# Reading the surface of YajA with a minibinder

A tyrosine sits just ahead of a short strand in YajA, a protein from Enterobacteriaceae, and both the strand and the first helix of our 72-residue starting binder lean on it. It makes a useful landmark on a long interface. Every structure and every change in binding described here is a prediction, and none has been measured.

Target sequence: MQNKPTPEEVKNARVAAGLTLKEAADIFGYQLNSWQMKESAGKASRSLSIGEYQYLLLLANMHPSYRLVKNNLPYLQMQV

Starting binder: LPNYTLAAPGGGPVEGGEQQLKYYQSLPEQARKEHPEEANPSPEQNAKDAALVAEYKEDEAKDDAEVRRRRQ

Here is the predicted structure of the unmutated complex.
Amino acid sequence: MQNKPTPEEVKNARVAAGLTLKEAADIFGYQLNSWQMKESAGKASRSLSIGEYQYLLLLANMHPSYRLVKNNLPYLQMQV
Amino acid sequence: LPNYTLAAPGGGPVEGGEQQLKYYQSLPEQARKEHPEEANPSPEQNAKDAALVAEYKEDEAKDDAEVRRRRQ
């Protein structure tokens, strides 16, 4: 049972990623109402796919295998 | 997402991390292609979704406000 995320899991990951509902909808290519249904109880057939959830976890820094980082962090080059 | 790559937990960037990141970035498009009815709901389904969203509007507005506050 490698599983589509529950509405609660999607909401938690979106908030952790720092995304508004509109921003998440735009990134994943959904209308706002469609995205909100993925975070709403009672519409299991409207869940994010496993693949979509993997990307959302990456954006949230919650992915089990990888962290998303900038290649050339400006703070590492600051010489004061 | 220019200038981003993937790193291992507790480590630095991994070899091939930019290519692997592009794979993850492609997953939303793949999902939309596999289930286009979810990406482009009928006007009737969108109206039904809007009615359900209105029922939960207070809870969603609270969450959205918290995200905006954290971004300031």

That landmark is the target's Tyr66. The binder's strand pairs with the target strand running from Arg67 to Lys70, while its first helix covers target Tyr55 and Leu58. A binder loop then passes target Gln31, and the second helix stretches from target Asn33 across to Val15.

## 1. p.Ala8Arg/p.Pro28Val

The pair p.Ala8Arg/p.Pro28Val is predicted to make a tighter binder than the starting design. In the first helix, Val28 keeps proline's contacts with target Phe28 and Tyr55 and also reaches Glu52. In the loop after the strand, Arg8 loses alanine's backbone hydrogen bond to target Arg67 and only grazes Ser65. Farther off, binder Glu38 gains contacts with target Tyr30, Gln31 and Ser34.

Valine restores a backbone NH that proline lacks, which may suit the helix, but neither mutation is tested alone. Both enter the running best.

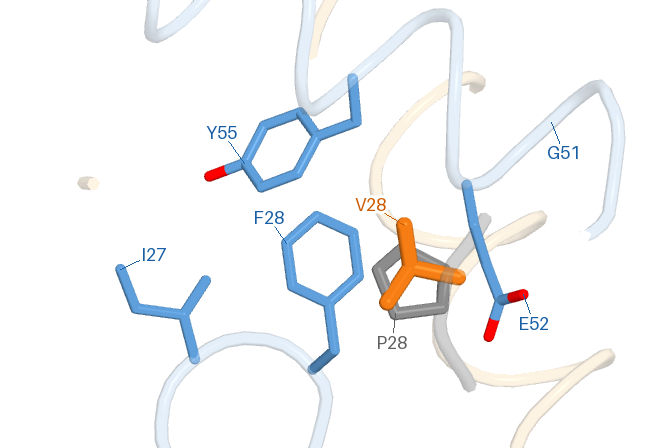
The p.Pro28Val site, with the old side chain in gray, the new one in orange, and target residues including Phe28, Glu52 and Tyr55 in blue. Dashes in these pictures mark polar contacts in a single prediction; the text follows the consensus of the predictions, so the two can differ.

## 2. p.Glu18His/p.Tyr56Ile

This variant carries p.Glu18His/p.Tyr56Ile and underperforms the running best in predicted binding. Binder Glu18 hydrogen-bonds to target Asn71, whereas His18 finds no lasting partner. In the second helix, Ile56 still touches target Ser40 but trades Ala41 for Ala44. Either the missing bond or the missing aromatic ring could be responsible, and neither mutation is kept.

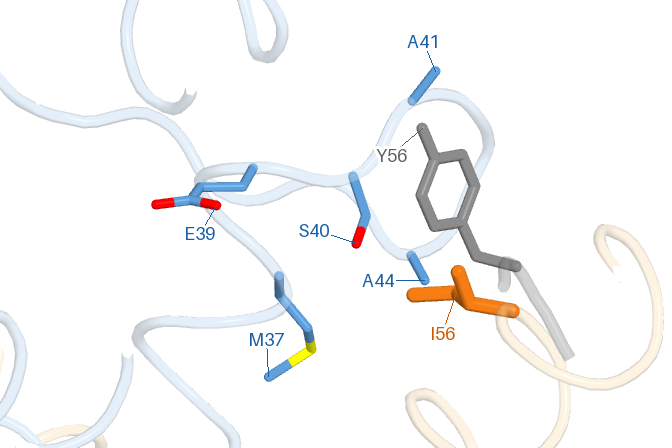
The p.Tyr56Ile site beside target Ser40, Ala41 and Ala44.

## 3. p.Glu38Asp

Next comes p.Glu38Asp, which enhances modelled binding. Like glutamate, Asp38 rests against target Tyr30 and Ser34, hydrogen-bonds through its backbone to Gln31 and Ser34, and forms a salt bridge with Lys38. It also pairs with target Arg46. The shorter side chain may place its charge better between these basic residues, at least in this version of the binder. Asp38 joins the running best.

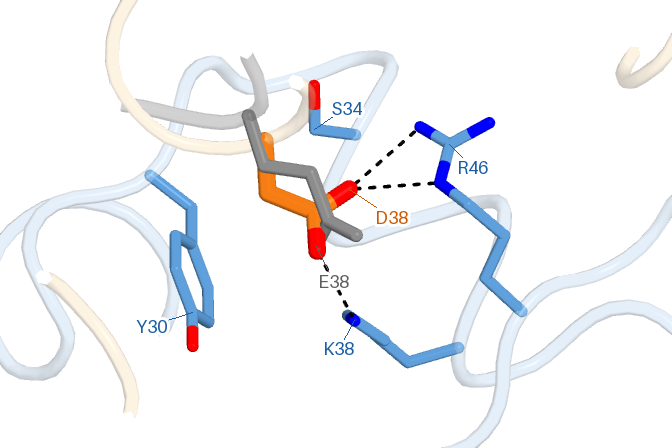
The p.Glu38Asp site among target Tyr30, Ser34, Lys38 and Arg46.

## 4. p.Arg8Ala/p.Gly10Leu

Versus the running best, p.Arg8Ala/p.Gly10Leu is expected to bind about equally well. Binder Ala8 recovers its backbone hydrogen bond to target Arg67, while position 10 stays free of steady target contact as either glycine or leucine. This hints that Val28 matters more than Arg8 in variant 1, though the accompanying leucine clouds the comparison. The running best is unchanged.

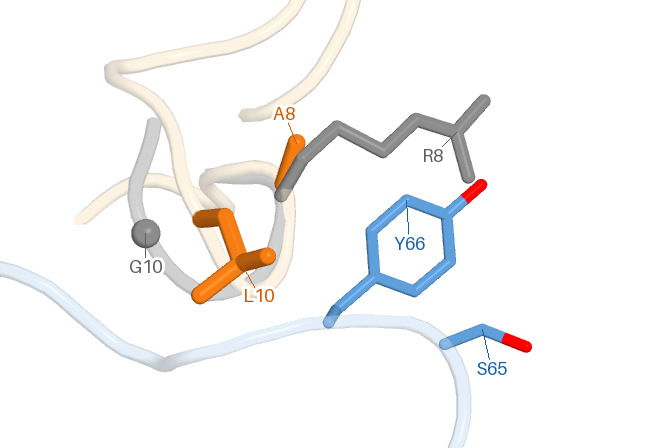
The p.Arg8Ala/p.Gly10Leu sites with target Ser65 and Tyr66.

## 5. p.Asn3Glu/p.Glu18Leu

For p.Asn3Glu/p.Glu18Leu, predicted affinity falls relative to the running best. Binder position 3 keeps its backbone hydrogen bond to target Asn71, but Leu18 cannot replace the bond that glutamate makes to that same residue. As in variant 2, suspicion falls on the loss of Glu18, although neither variant isolates it. The pair is dropped.

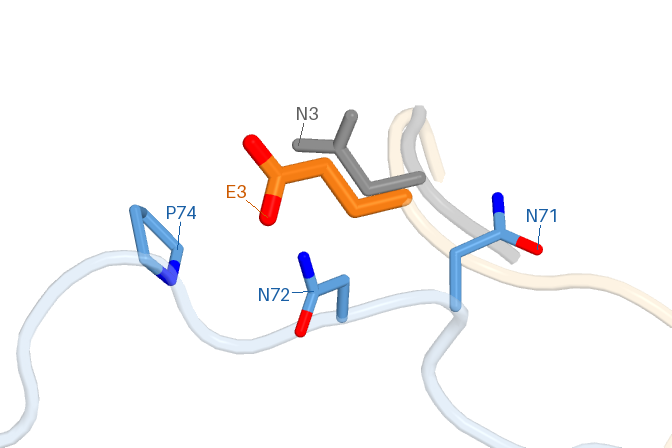
The p.Asn3Glu site near target Asn71, Asn72 and Pro74.

## 6. p.Pro9Lys

For this binder, p.Pro9Lys is computed to be roughly neutral for binding. Proline lies against target Ser65 and Arg67. Lysine instead hydrogen-bonds to the backbone of target Asn61 and Ser65 and touches Tyr66, while binder Gln20 loses its own contact with Tyr66. The loop seems to exchange one workable arrangement for another, and Pro9 stays.

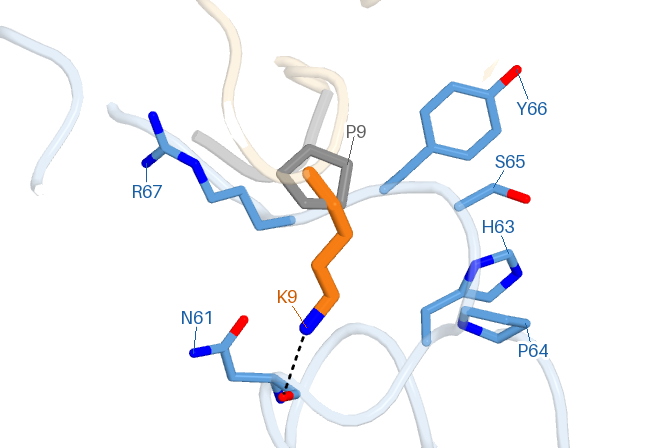
The p.Pro9Lys site with target Asn61, Ser65, Tyr66 and Arg67.

## 7. p.Ala7Trp

The mutation p.Ala7Trp is predicted to give a looser binder than the running best. On the binder's strand, Trp7 preserves the backbone bond to target Arg67 and the contact with Val69, and extends to Pro74. These contacts do not explain the decline, though a bulky ring may be awkward to accommodate beside the paired strands. Alanine is retained.

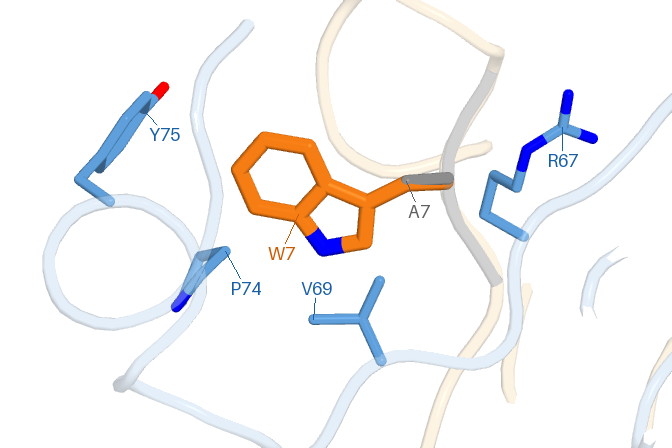
The p.Ala7Trp site beside target Arg67, Val69 and Pro74.

## 8. p.Leu6Gln

Here the binder carries p.Leu6Gln, and it falls far short of the running best in modelled binding. Leu6 projects from the strand onto target Leu58 and Tyr66. Glutamine touches the same residues, but binder Tyr24 loses contact with target Tyr66. The likely problem is chemical, since an amide pays to shed its water and gets little back from a hydrophobic patch. Leu6 stays.

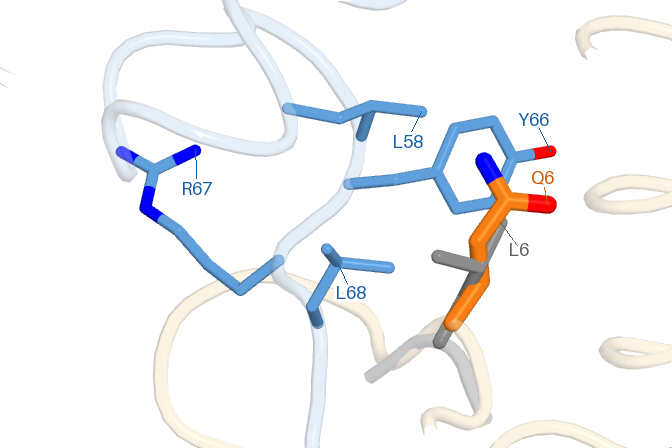
The p.Leu6Gln site among target Leu58, Tyr66 and Leu68.

## 9. p.Thr5Leu

With p.Thr5Leu, computed binding is diminished. Leucine maintains threonine's backbone pairing with target Val69 and its contact with Asn71, but binder Glu18 loses its hydrogen bond to target Asn71, and binder Tyr4 slips off target Val69. Threonine's β-branched shape favors strands and may help hold these neighbors in place. The mutation is discarded.

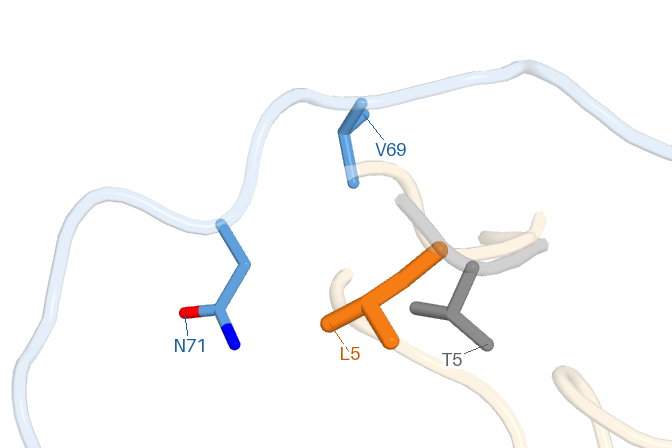
The p.Thr5Leu site next to target Val69 and Asn71.

## 10. p.Asp49Ser

Against the running best, p.Asp49Ser is expected to bind worse. Serine in the second helix still meets target Asn33 and Met37, but it has no charge to sustain aspartate's salt bridge with Arg46. Binder Glu37 picks up that arginine, apparently without making up the difference. Asp49 remains.

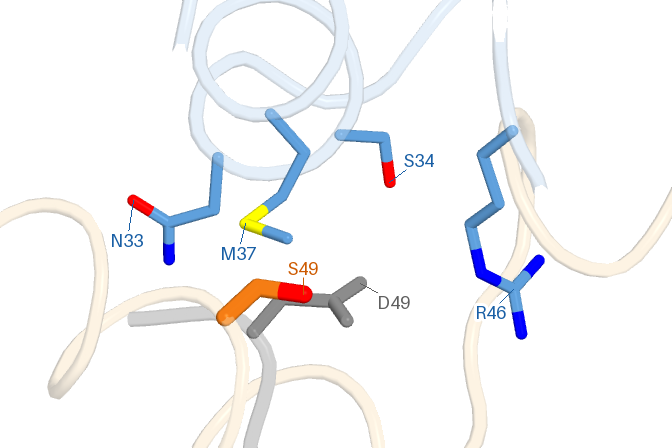
The p.Asp49Ser site with target Asn33, Met37 and Arg46.

## 11. p.Gln25Arg/p.Arg32Gln

For p.Gln25Arg/p.Arg32Gln, predicted affinity drops below that of the running best. Binder position 25 lies on target Tyr55 either way. Gln32 gives up arginine's packing against target Gly29 and Tyr30 for a hydrogen bond to the backbone of Phe28. That may be a poor trade, but its effect cannot be separated from the new charge at position 25. Both are set aside.

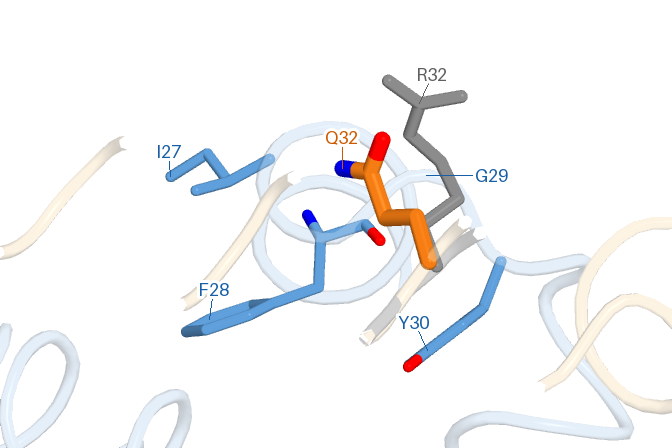
The p.Arg32Gln site near target Phe28, Gly29 and Tyr30.

## 12. p.Asn3Pro

In this binder, p.Asn3Pro hinders predicted binding. The backbone bond to target Asn71 survives and proline adds packing there, while binder Leu1 loses touch with target Leu68. The contacts offer little explanation, although proline's rigid ring might constrain the approach to the strand. Asn3 is kept.

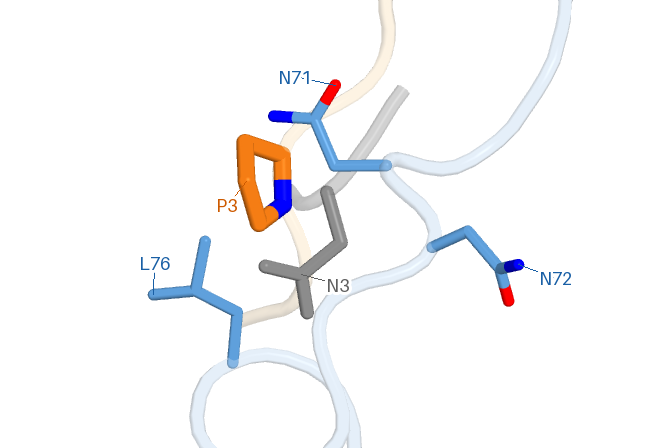
The p.Asn3Pro site beside target Asn71, Asn72 and Leu76.

## 13. p.Tyr4Met/p.Pro41Leu

Together, p.Tyr4Met/p.Pro41Leu are predicted to make a much looser binder than the running best. Met4 retains tyrosine's contacts with target Leu68, Val69 and Lys70, though without a flat ring. Leu41 only brushes target Gln31, where proline rests steadily, and nearby binder Asp38 loses its backbone bond to that glutamine. A disturbed loop, poorer strand packing or both could account for the large decline. Neither mutation goes forward.

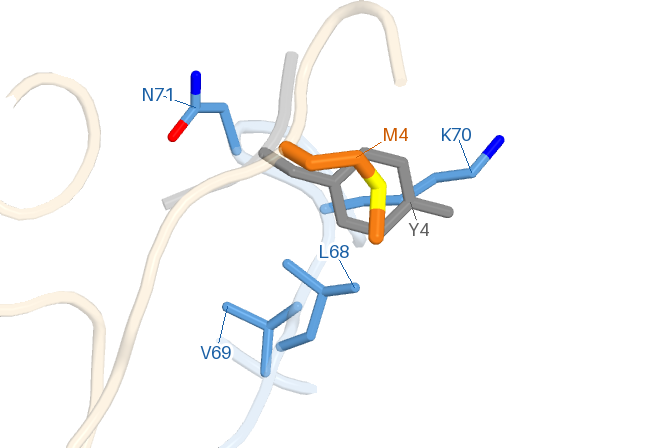
The p.Tyr4Met site along target Leu68, Val69 and Lys70.

## 14. p.Glu60Phe

Carrying p.Glu60Phe, the binder outperforms the running best in computed binding. Glu60, in the second helix, makes only glancing contact with target Ala41, and in the starting design it lies near the like-charged target Glu39. Phenylalanine settles against target Leu21 and Gln36. Nearby, binder Asp64 gains a salt bridge to target Arg14, and binder Tyr56 hydrogen-bonds to the backbone of target Ala41.

The gain plausibly comes from replacing an underused charge with a ring that covers nonpolar surface. Phe60 joins the running best.

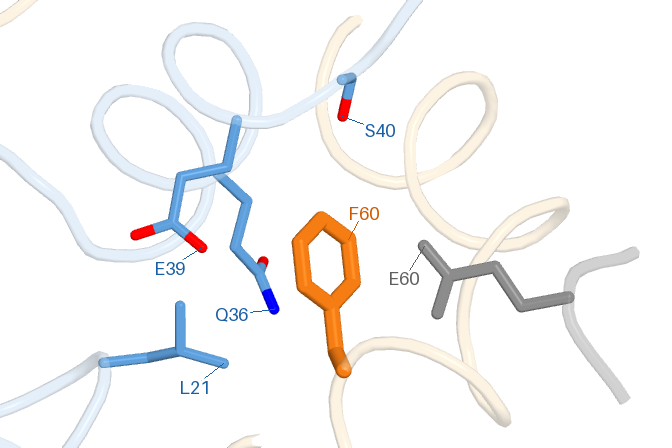
The p.Glu60Phe site with target Leu21, Gln36 and Glu39, the old binder overlaid on the new pose.

## 15. p.Ala39Met

The mutation examined here is p.Ala39Met, and it weakens modelled binding. Alanine in the binder's loop skims target Gly29, Tyr30 and Gln31, whereas methionine packs against Tyr30. Along the second helix, however, binder Leu52, Val53 and Tyr56 lose their respective contacts with target Ala44, Met37 and Ser40. The local gain may come at the price of shifting that helix. Ala39 stays.

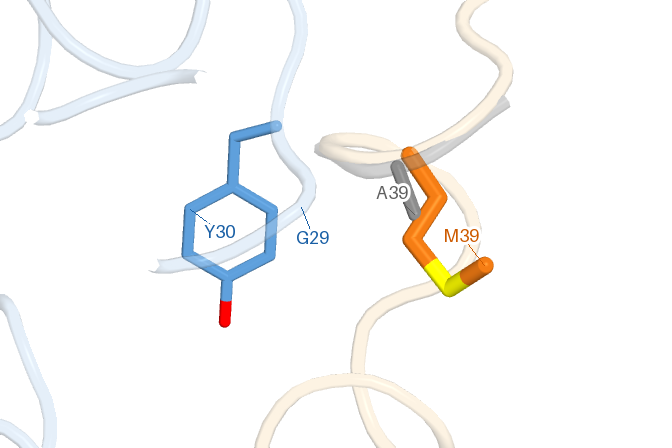
The p.Ala39Met site next to target Gly29 and Tyr30.

## 16. p.Asp38Glu

Compared with the running best, p.Asp38Glu is predicted to bind about as well. This reversal of variant 3 removes the residue's salt bridge to target Arg46 while preserving its other contacts, and binder Asp63 gains a bridge to target Arg14. Aspartate's earlier advantage therefore seems to depend on the rest of the binder, which now includes Phe60. The running best keeps Asp38.

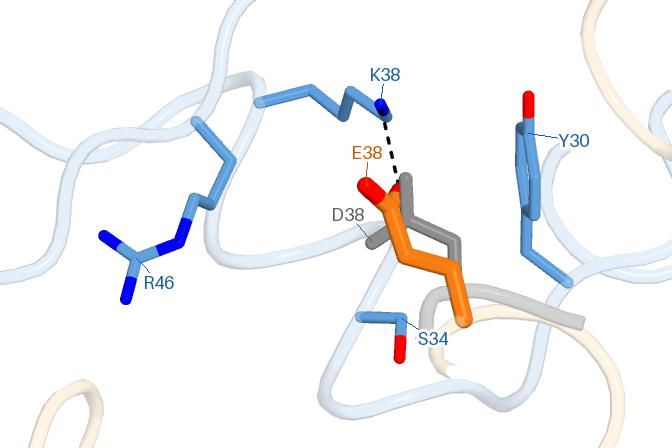
The p.Asp38Glu site among target Tyr30, Ser34, Lys38 and Arg46.

## 17. p.Ala7Leu

For p.Ala7Leu, expected affinity falls relative to the running best. Leucine keeps alanine's contacts with target Arg67 and Val69, but neighboring binder Leu6 comes away from target Leu58. Taken with the tryptophan variant, this suggests that position 7 prefers a small side chain. Alanine stays.

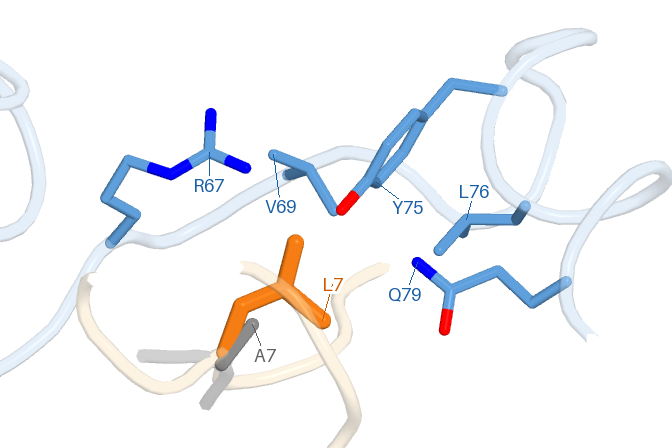
The p.Ala7Leu site with target Arg67, Val69 and Tyr75.

## What YajA wants from a binder

The best design overall is variant 14, which carries p.Ala8Arg/p.Pro28Val/p.Glu38Asp/p.Glu60Phe and is predicted to bind far better than the start, with a confidently modelled interface.

Final binder: LPNYTLARPGGGPVEGGEQQLKYYQSLVEQARKEHPEDANPSPEQNAKDAALVAEYKEDFAKDDAEVRRRRQ

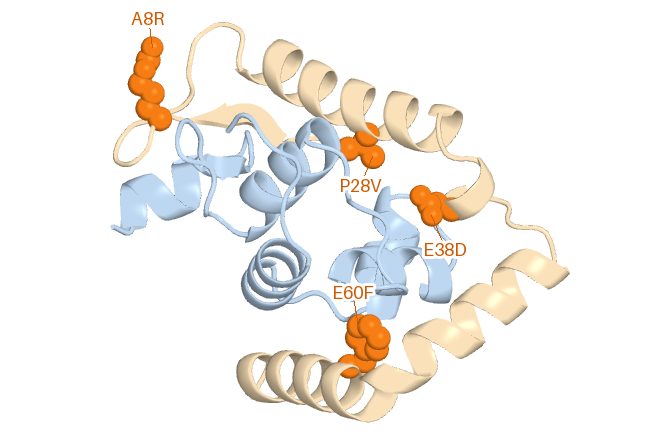
The final complex, with the target in pale blue, the binder in pale orange, and side chains that differ from the start as orange spheres.

The predictions favor a binder strand that pairs with the target's backbone at Arg67 and Val69. That strand does best with threonine at position 5, a small residue at 7 and, above all, a hydrophobic side chain at 6 facing target Leu58 and Tyr66. In the first helix they lean toward Val28 against target Phe28 and Tyr55, and Glu18 bonded to target Asn71. The evidence for those choices, as for keeping binder Tyr4, Arg32 and Pro41, comes from paired mutations.

Beyond the first helix, the favored designs present acids to the target's basic residues, with binder Asp49 at target Arg46 and either aspartate or glutamate at position 38 near target Lys38. At binder position 60, an aromatic ring against target Leu21 and Gln36 is preferred to an acid.

The binder loop at positions 8 to 10 appears tolerant of change. The predictions argue against a polar residue at binder position 6, proline at 3, loss of the charge at 49, and extra bulk at 7 or 39, even when the larger side chain reaches more of the target.